Substitutions in a minibinder against ribosomal protein uL16

The target was bacterial uL16, a protein of the large ribosomal subunit. Its site combined a helix bearing both acidic and basic side chains with neighbouring strands and loops rich in aromatic residues.

Target sequence: MALAPARTKYRKSQKGSRKGNAKRGNTISFGEFGLQSLTRGPMTGQQIEAARVTISRHLKRKGKLWIRVFPHKPITKKPAETRMGSGKGPVEYYVAQIKPGAVLFELAGVPVSVAKEAFRLADAKLPFHCRFIVREGTAV

Starting binder, 67 residues: QKISLGIFMYLKWNAEAMSEEELVREARARGYSEEEARRVARFLKEAVRKGEDYPSEELFKIYQELQ

Co-folded model of the target and the binder:
Amino acid sequence: MALAPARTKYRKSQKGSRKGNAKRGNTISFGEFGLQSLTRGPMTGQQIEAARVTISRHLKRKGKLWIRVFPHKPITKKPAETRMGSGKGPVEYYVAQIKPGAVLFELAGVPVSVAKEAFRLADAKLPFHCRFIVREGTAV
Amino acid sequence: QKISLGIFMYLKWNAEAMSEEELVREARARGYSEEEARRVARFLKEAVRKGEDYPSEELFKIYQELQ
């Protein structure tokens, strides 16, 4: 599992700093319904997959499901004394950094009642407070 | 640059719902070359067509071995 997004420390920009809220992926882009986080925190790849499986199972493979988040930040489980230069600290898992407003999942091709239930079940697997949203102009 | 597991998992999770071109666009938006984006997108669409249900990390290992 040799996975490494090439990310280094960044020089902070003084102007236009916008912390706290999602700037991208805060609206529905693909589907008709969305599950939007109201809180922030890390979301592991395992949590994303568990939520995905939960939704897919509820839909009985009908409709379409899009996952709008991706676990880009590697988390290692190496000895604390190991600095980056010499350690053999393998990546244990990845996390997505979720900001309030982020759309986590999108659905289409199913009734609204089915989508709401699927998202409710998935939300139970996540450490976030989420809300159900509908694409503007979608008849519910 | 080589695709990361995180991006690979993201694309895999969306490979059924997204077209090949949508997958390419998502990978390109994240800094990967057209060539790498196309390779991974084609691999994932083929996996979907075959009905493969490997865990994401296992499928990624298979992808890496084919590169």
């Amino acid at each position: 599992m040799a996975l490494a997004p090439a990310r280094t420390k960044y020089r902070k920009s003084q102007k236009g700093s916008r912390k706290g809220n999602a700037k991208r992926g805060n609206t529905i882009s693909f589907g008709e319904f969305g599950l939007q986080s109201l809180t922030r925190g890390p979301m592991t790849g395992q949590q994303i997959e568990a939520a995905r499986v939960t939704i897919s199972r509820h839909l009985k493979r009908k409709g379409k499901l899009w996952i709008r988040v991706f676990p880009h930040k590697p988390i290692t489980k190496k000895p604390a004394e190991t600095r980056m230069g010499s350690g053999k600290g393998p990546v244990e898992y990845y996390v997505a950094q979720i900001k309030p407003g982020a759309v986590l999942f999108e659905l289409a091709g199913v009734p609204v009642s089915v989508a709401k239930e699927a998202f409710r079940l998935a939300d139970a697997k996540l450490p976030f407070h989420c809300r159900f949203i509908v694409r503007e102009g979608t008849a519910v | 640059q080589k695709i990361s597991l995180g991006i690979f998992m993201y694309l895999k999770w969306n490979a059924e719902a997204m077209s090949e071109e949508e997958l390419v666009r998502e990978a390109r938006a994240r800094g990967y070359s057209e060539e790498e984006a196309r390779r991974v997108a084609r691999f994932l669409k083929e996996a979907v067509r075959k009905g493969e249900d490997y865990p994401s990390e296992e499928l990624f290992k298979i992808y890496q071995e084919l590169q």

All structures and outcomes described here were computed, and none was measured. A script chose the substitutions, and each candidate was built on and compared with the working design, the best one up to that point.

At the start, the binder engaged uL16 mainly through its first helix. Binder Trp13 lay against target Gly45, Ile48, Glu49, Arg52, Ile67 and Pro71 and hydrogen-bonded to Glu49, while binder Asn14 hydrogen-bonded to the backbone of target Ile67. Other binder side chains met the target's aromatic Phe30, Trp66, Phe70 and Tyr94.

The first candidate carried I7M, at a first-helix isoleucine that touched target Phe70. The modelled interface improved, and Met7 entered the working design. It touched the same ring, and its longer, unbranched side chain may have adapted better to the aromatic surface.

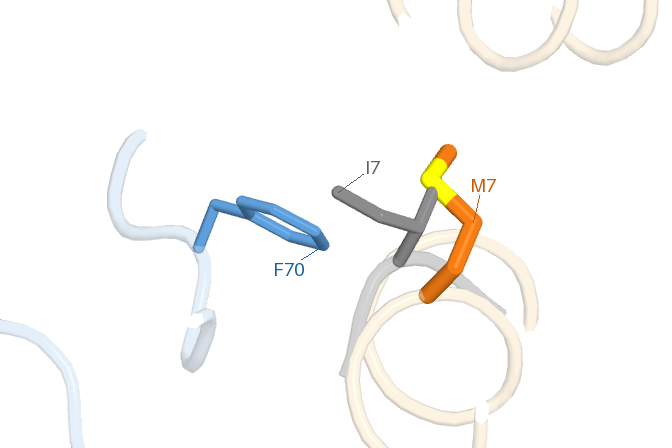
I7M beside target Phe70, with the old side chain gray, the new one orange and target residues blue. Throughout, dashed lines are the polar contacts of just the one model drawn; a bond that most other predictions lack is treated as absent in the text.

Next came M9S and W13I in the first helix. Met9 had no consistent partner in the working design, whereas Trp13 touched target Ile48, Ile67 and Pro71 and hydrogen-bonded to Glu49. The pair was predicted to destabilize the complex severely and was dropped. No reliable binding arrangement emerged. Isoleucine has neither the broad ring nor the NH donor of tryptophan, a likely cause, though M9S may have contributed.

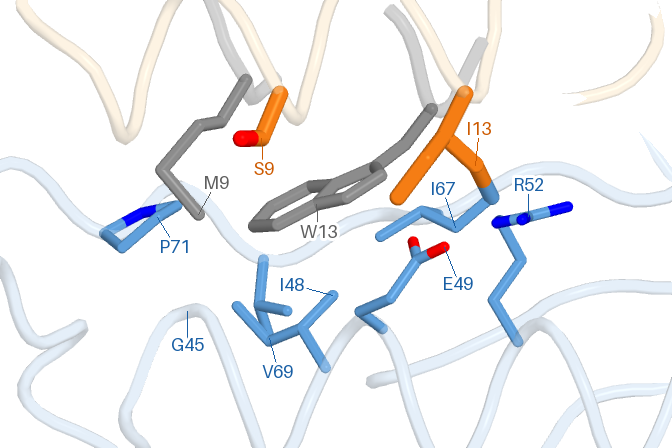
W13I and M9S with target Gly45, Ile48, Glu49, Arg52, Ile67, Val69 and Pro71.

R30Y replaced an arginine in the binder's second helix that rested against target Phe70. It was predicted to be harmless but brought no clear gain, so Arg30 stayed. Tyrosine also reached Phe70, suggesting that either a ring or the long arginine side chain could cover this surface.

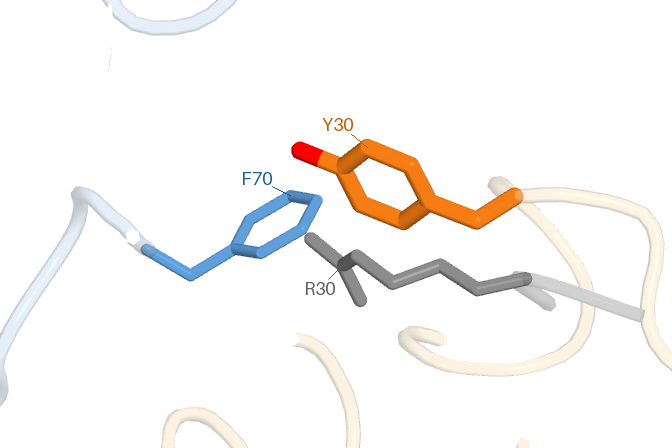
R30Y beside target Phe70.

Y10R altered the first-helix tyrosine lying against target Val69 and Phe70. This substitution alone was expected to hurt badly and was rejected. The binder could no longer be placed with confidence. A flexible, charged side chain probably made a poor replacement for a flat ring on this nonpolar loop, especially with target Arg68 nearby.

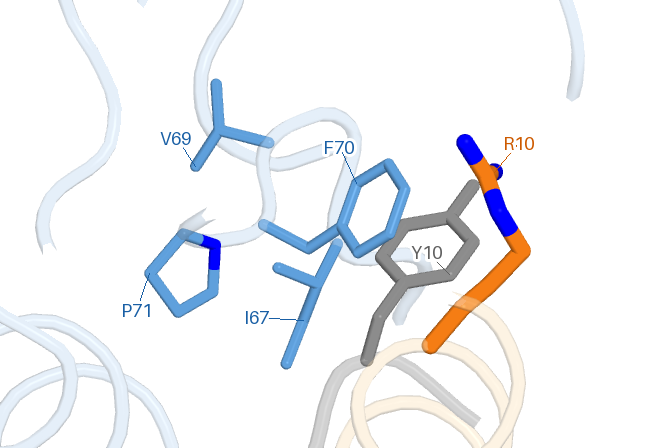
Y10R with target Ile67, Val69, Phe70 and Pro71.

W13I then appeared with A17Q. Binder Trp13 held its contacts with target Ile48, Glu49, Ile67 and Pro71, and Ala17, a turn further along, touched target Trp66. The modelled interface deteriorated sharply, and neither change was kept. The binder's position was again uncertain. Loss of the tryptophan was common to both W13I candidates, although glutamine might also have crowded Trp66.

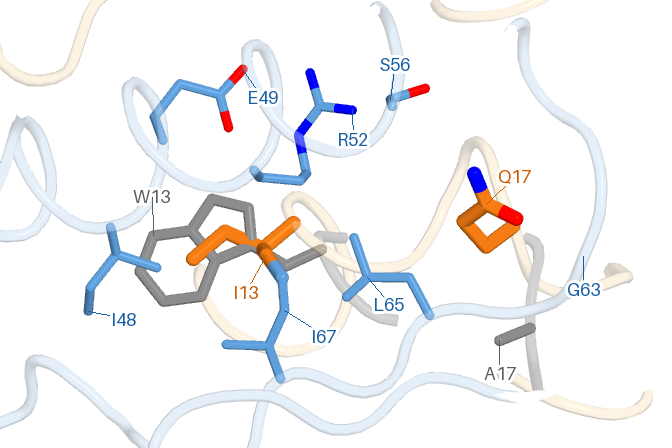
W13I and A17Q with target Ile48, Glu49, Arg52, Ser56, Gly63, Leu65 and Ile67.

Y54L and S56A changed a binder loop residue and a residue of the fourth helix, neither in regular contact with the target. Together they were predicted to stabilize the complex, and both were carried forward. The new residues made no regular contact either, leaving the gain unexplained by the interface. Alanine favors helices more than serine does and might have steadied the binder, but its effect was not separated from that of Leu54.

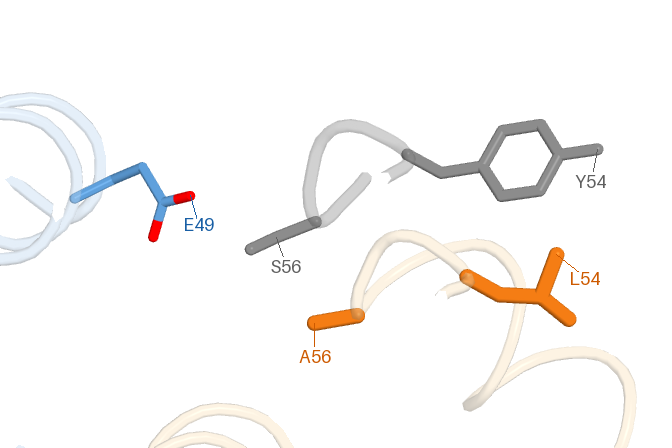
S56A and Y54L with target Glu49.

The next candidate combined Y10D and N14R. Binder Tyr10 now touched target Arg68 as well as Val69 and Phe70, and Asn14 sat against target Ile67, hydrogen-bonded to its backbone. Predicted binding diminished greatly, so the pair was discarded. The model gave no dependable placement. Aspartate would leave the nonpolar loop largely uncovered, and arginine was probably too long to reproduce the close backbone bond of asparagine. Either could have been responsible.

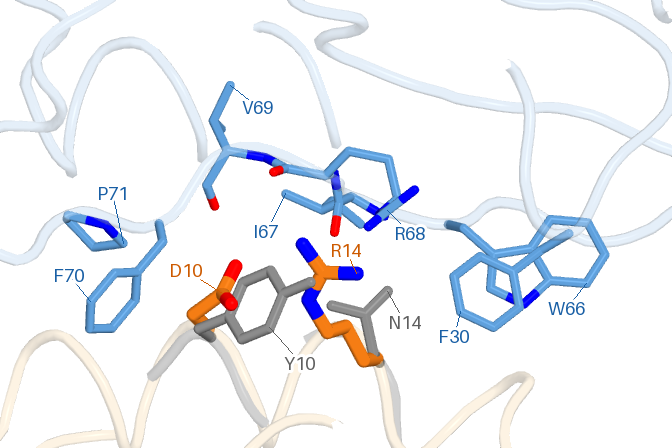
Y10D and N14R, laid onto the earlier design's pose, with target Phe30, Trp66, Ile67, Arg68, Val69, Phe70 and Pro71.

W13L was paired with M18F. Binder Trp13 bridged the target helix and Ile67, and Met18, in the loop after the first helix, touched target Phe30 and Trp66. These substitutions were predicted to be very harmful and were not retained. With no trustworthy complex to inspect, the likely reading was that leucine, like isoleucine, could not replace the indole ring by being hydrophobic alone. A rigid Phe18 may have added to the problem.

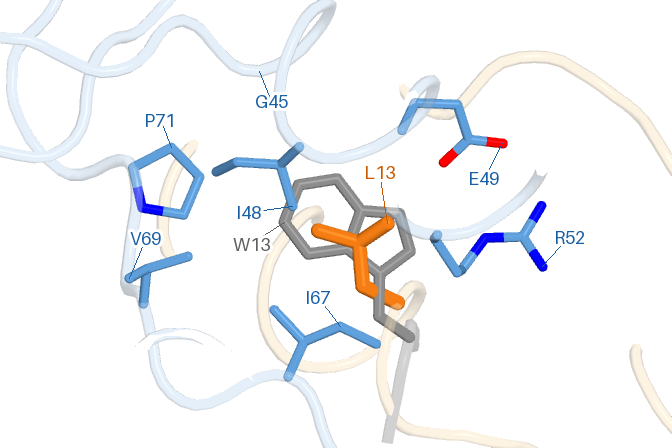
W13L with target Gly45, Ile48, Glu49, Arg52, Ile67, Val69 and Pro71.

Y10L and E26Y both involved neighbours of target Arg68. Binder Tyr10 touched it along with Val69 and Phe70, and Glu26, in the second helix, formed a salt bridge with it. The combination was expected to hurt considerably, and the working design stood. How the candidate would dock was unclear. Leucine kept position 10 nonpolar, hinting that the size or shape of the ring mattered too, but the accompanying change at position 26 prevented a firm conclusion.

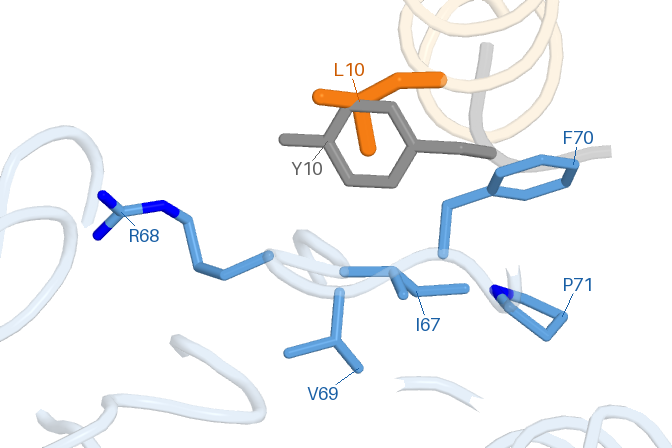
Y10L with target Ile67, Arg68, Val69, Phe70 and Pro71.

W13Y and E26K followed, replacing the binder's hydrogen-bond partner for target Glu49 and its salt-bridge partner for target Arg68. A large loss of binding was predicted, and both were set aside. No convincing docked arrangement was found. Tyrosine is aromatic and can donate a hydrogen bond, but its ring is smaller and its donor sits elsewhere. Lysine, meanwhile, would have brought a positive charge toward Arg68, so the blame could not be divided.

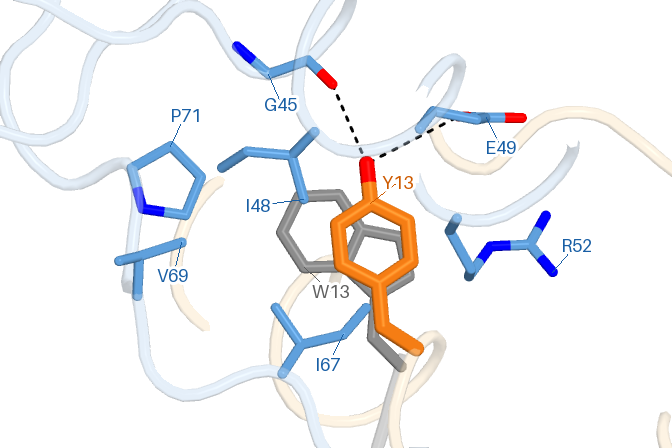
W13Y with target Gly45, Ile48, Glu49, Arg52, Ile67, Val69 and Pro71.

E57R and L59Q fell in the binder's fourth helix, where neither original residue had a lasting target contact. The pair was predicted to boost binding and joined the working design. Neither new side chain showed a lasting contact in this model, but binder Trp13 gained one with target Arg52. A small shift in how the binder sat could account for that, although which substitution mattered was unresolved.

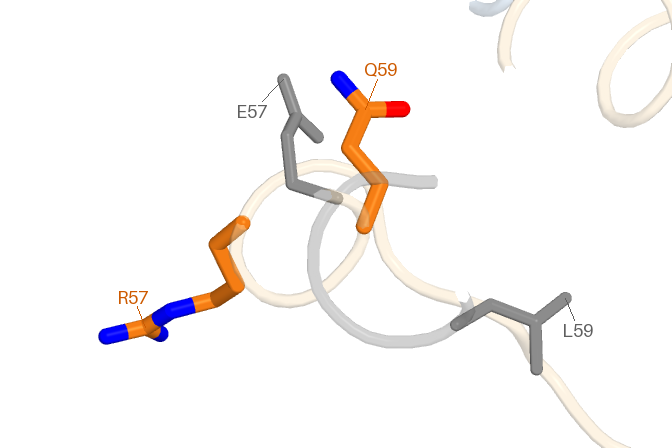
E57R and L59Q, with the old binder laid onto the new pose and no target residue near enough to draw.

L5V and E26Q came next. Binder Leu5, early in the first helix, touched target Tyr94, while Glu26 touched target Phe30 and formed its salt bridge with Arg68. This candidate was predicted to be helpful and became the working design. Val5 still met Tyr94, but Gln26 had no consistent partner. Binder Tyr10 lost its contact and hydrogen bond with Arg68, and binder Glu22 left Phe30. In exchange, binder Trp13 lay against target Glu49 and binder Asp53 formed a salt bridge with target Arg52, although binder Lys12 also approached that positive charge. The binder appeared to have settled toward the target helix, a trade that evidently outweighed the bonds to Arg68.

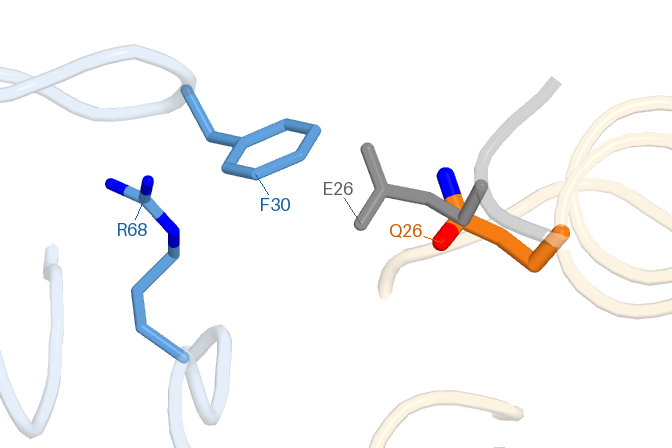
E26Q with target Phe30 and Arg68.

E36V changed a glutamate in the binder's third helix, away from the target. The modelled interface was essentially unchanged, and Glu36 was left in place. Valine made no contact either, consistent with a position that had little bearing on recognition.

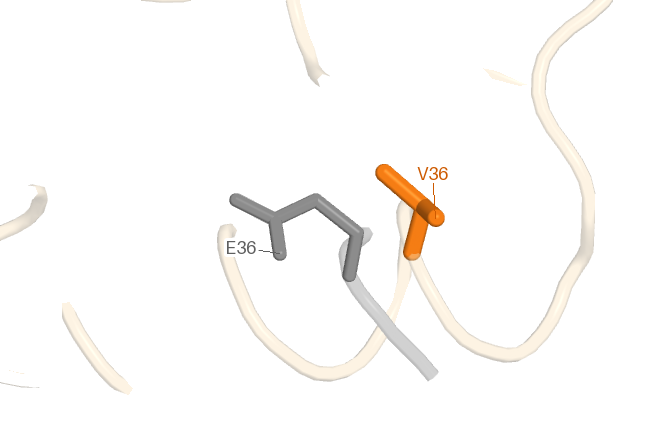
E36V, with no target residue near enough to draw.

V5L restored the original leucine in place of the valine touching target Tyr94, together with L66Q at a fourth-helix position off the interface. The pair was predicted to diminish binding and was not adopted. Leu5 still reached Tyr94, but binder Trp13 lost its hydrogen bond to target Glu49. The longer leucine may have nudged the first helix, or glutamine may have disturbed the binder's own packing.

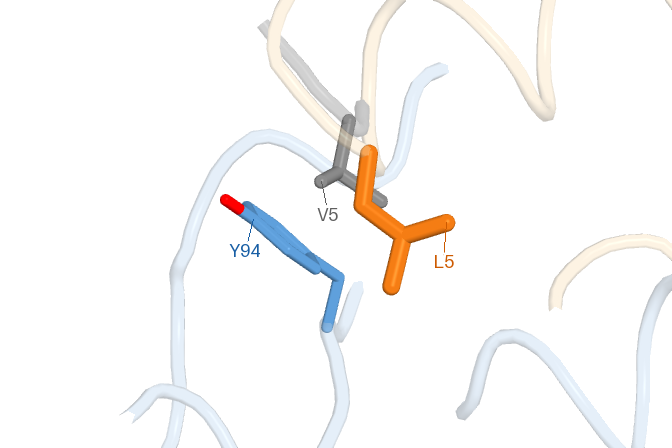
V5L beside target Tyr94.

V5L was also tried with A47V, joining the change beside target Tyr94 to one at a third-helix alanine with no regular target partner. The modelled interface deteriorated, and the working design was retained. Leu5 touched Tyr94, Val47 stayed off the target, and binder Tyr10 returned to target Arg68. Binder Lys12 moved away from target Arg52, but the salt bridge from binder Asp53 to Arg52 disappeared, as did a hydrogen bond from the backbone of binder Ala56 to target Glu49. Both V5L candidates thus lost bonds to the target helix, which pointed toward valine at position 5 without isolating it.

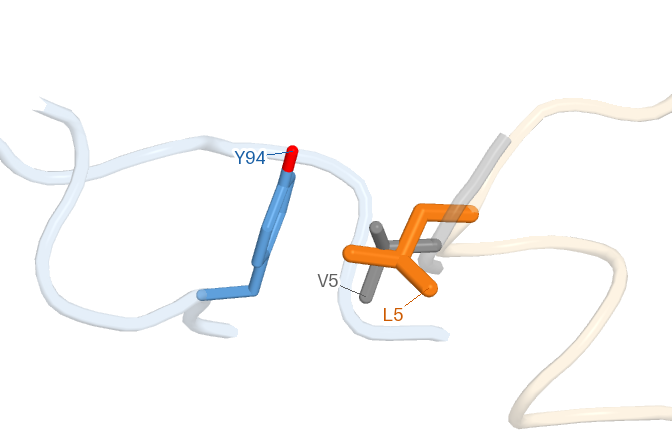
V5L and target Tyr94.

K12R and A56V changed two binder partners of target Glu49. Lys12 formed a salt bridge with it while lying near the positive target Arg52, and Ala56 hydrogen-bonded to it through the backbone. The candidate was predicted to destabilize the complex strongly and was rejected. Arg12 remained near Arg52 without the compensating salt bridge, and Val56 lost the backbone bond. The contact of binder Trp13 against Glu49 and the salt bridge of binder Asp53 also went. Bulkier side chains probably fitted this close polar network poorly, though their separate effects were unknown.

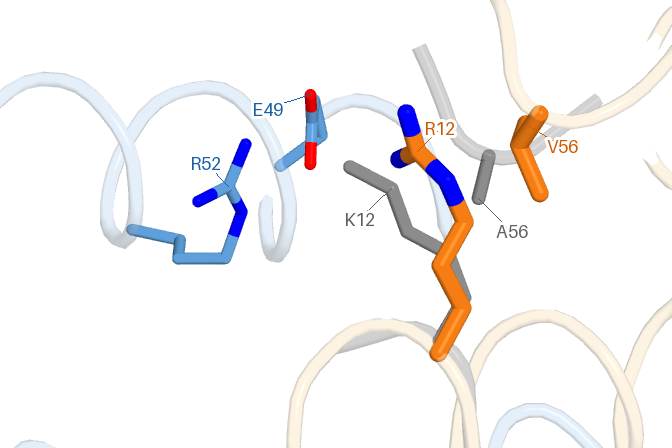
K12R and A56V with target Glu49 and Arg52.

E16A, in the first helix, was combined with A47V, in the third, at positions that did not regularly touch the target. They were expected to hurt and were left out. The contacts offered no explanation, since neither new residue engaged uL16. A47V had now appeared in two less favorable candidates, so the branched valine may have strained its helix, but it was never tested alone.

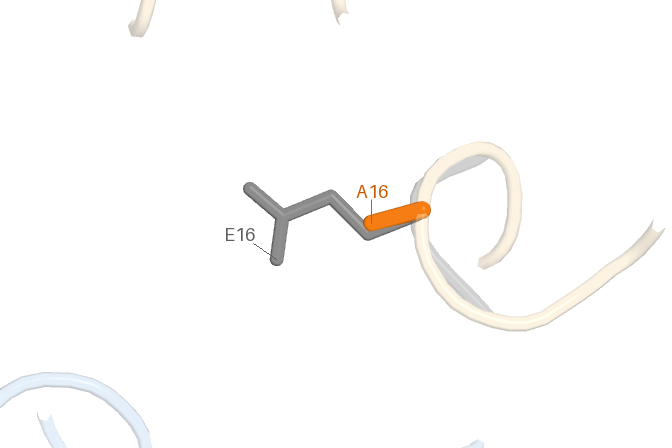
E16A, with no target residue near enough to draw.

R57Y replaced the fourth-helix arginine, which in the working design now hydrogen-bonded to the backbone of target Glu92. The substitution was predicted to be very harmful, and Arg57 was kept. Tyr57 found no stable partner. Binder Glu22 regained target Phe30 and Lys12 moved away from target Arg52, while Trp13 no longer lay against Glu49 and Asp53 lost its salt bridge. The reach and hydrogen-bond donors of arginine probably helped tether the binder against the target helix.

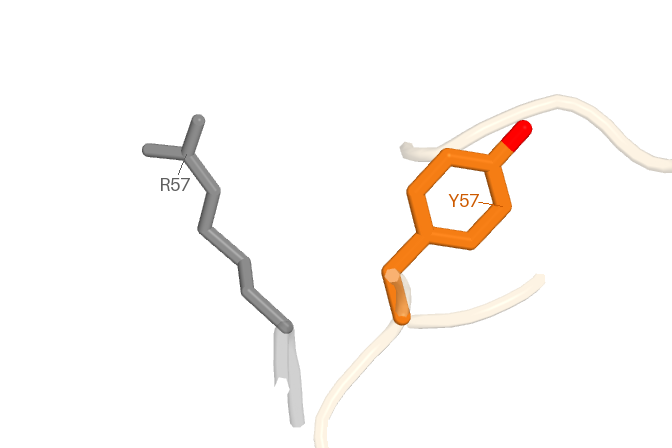
R57Y, with the old binder laid onto the new pose and no target residue near enough to draw.

The best design overall was the one completed by L5V and E26Q, which also carried I7M, Y54L, S56A, E57R and L59Q. It was predicted to bind far better than the starting design, with a confidently modelled interface.

Final binder: QKISVGMFMYLKWNAEAMSEEELVRQARARGYSEEEARRVARFLKEAVRKGEDLPAREQFKIYQELQ

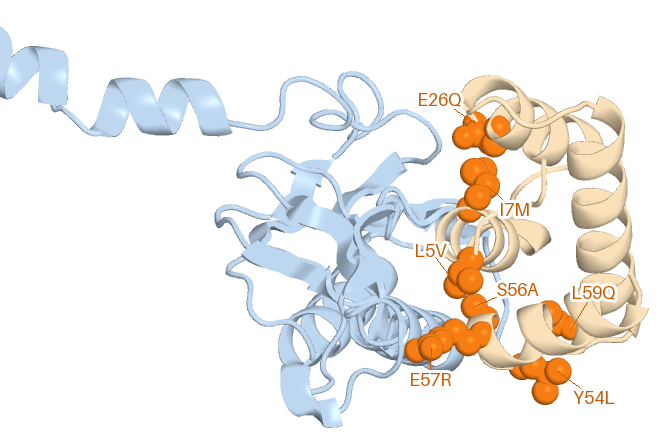
The final complex, with the target pale blue, the binder pale orange and side chains that differ from the start as orange spheres.

For this target, the predictions favored a binder helix anchored by two aromatic residues. Trp13 supplied a broad ring between the target helix, Ile67 and Pro71, plus a hydrogen bond to Glu49, and Tyr10 covered target Val69 and Phe70. Every candidate that replaced either fared far worse, though only Y10R did so in isolation. Around them, the favored binder had a short polar Asn14 for the backbone of target Ile67, a small Ala17 against Trp66, flexible Met7 and Met18 against Phe70 and the Phe30 and Trp66 pair respectively, and a compact Val5 against Tyr94. Binder position 30 accepted arginine or tyrosine.

The predictions also favored polar partners along the target helix and nearby strand: binder Lys12 and the backbone of Ala56 for Glu49, Asp53 for Arg52, and Arg57 for the backbone of Glu92. The salt bridge to target Arg68 was dispensable. They argued against smaller residues at binder position 13, charge at 10, tyrosine at 57 and added bulk at 12 and 56 together, and more tentatively against leucine at 5 and valine at 47.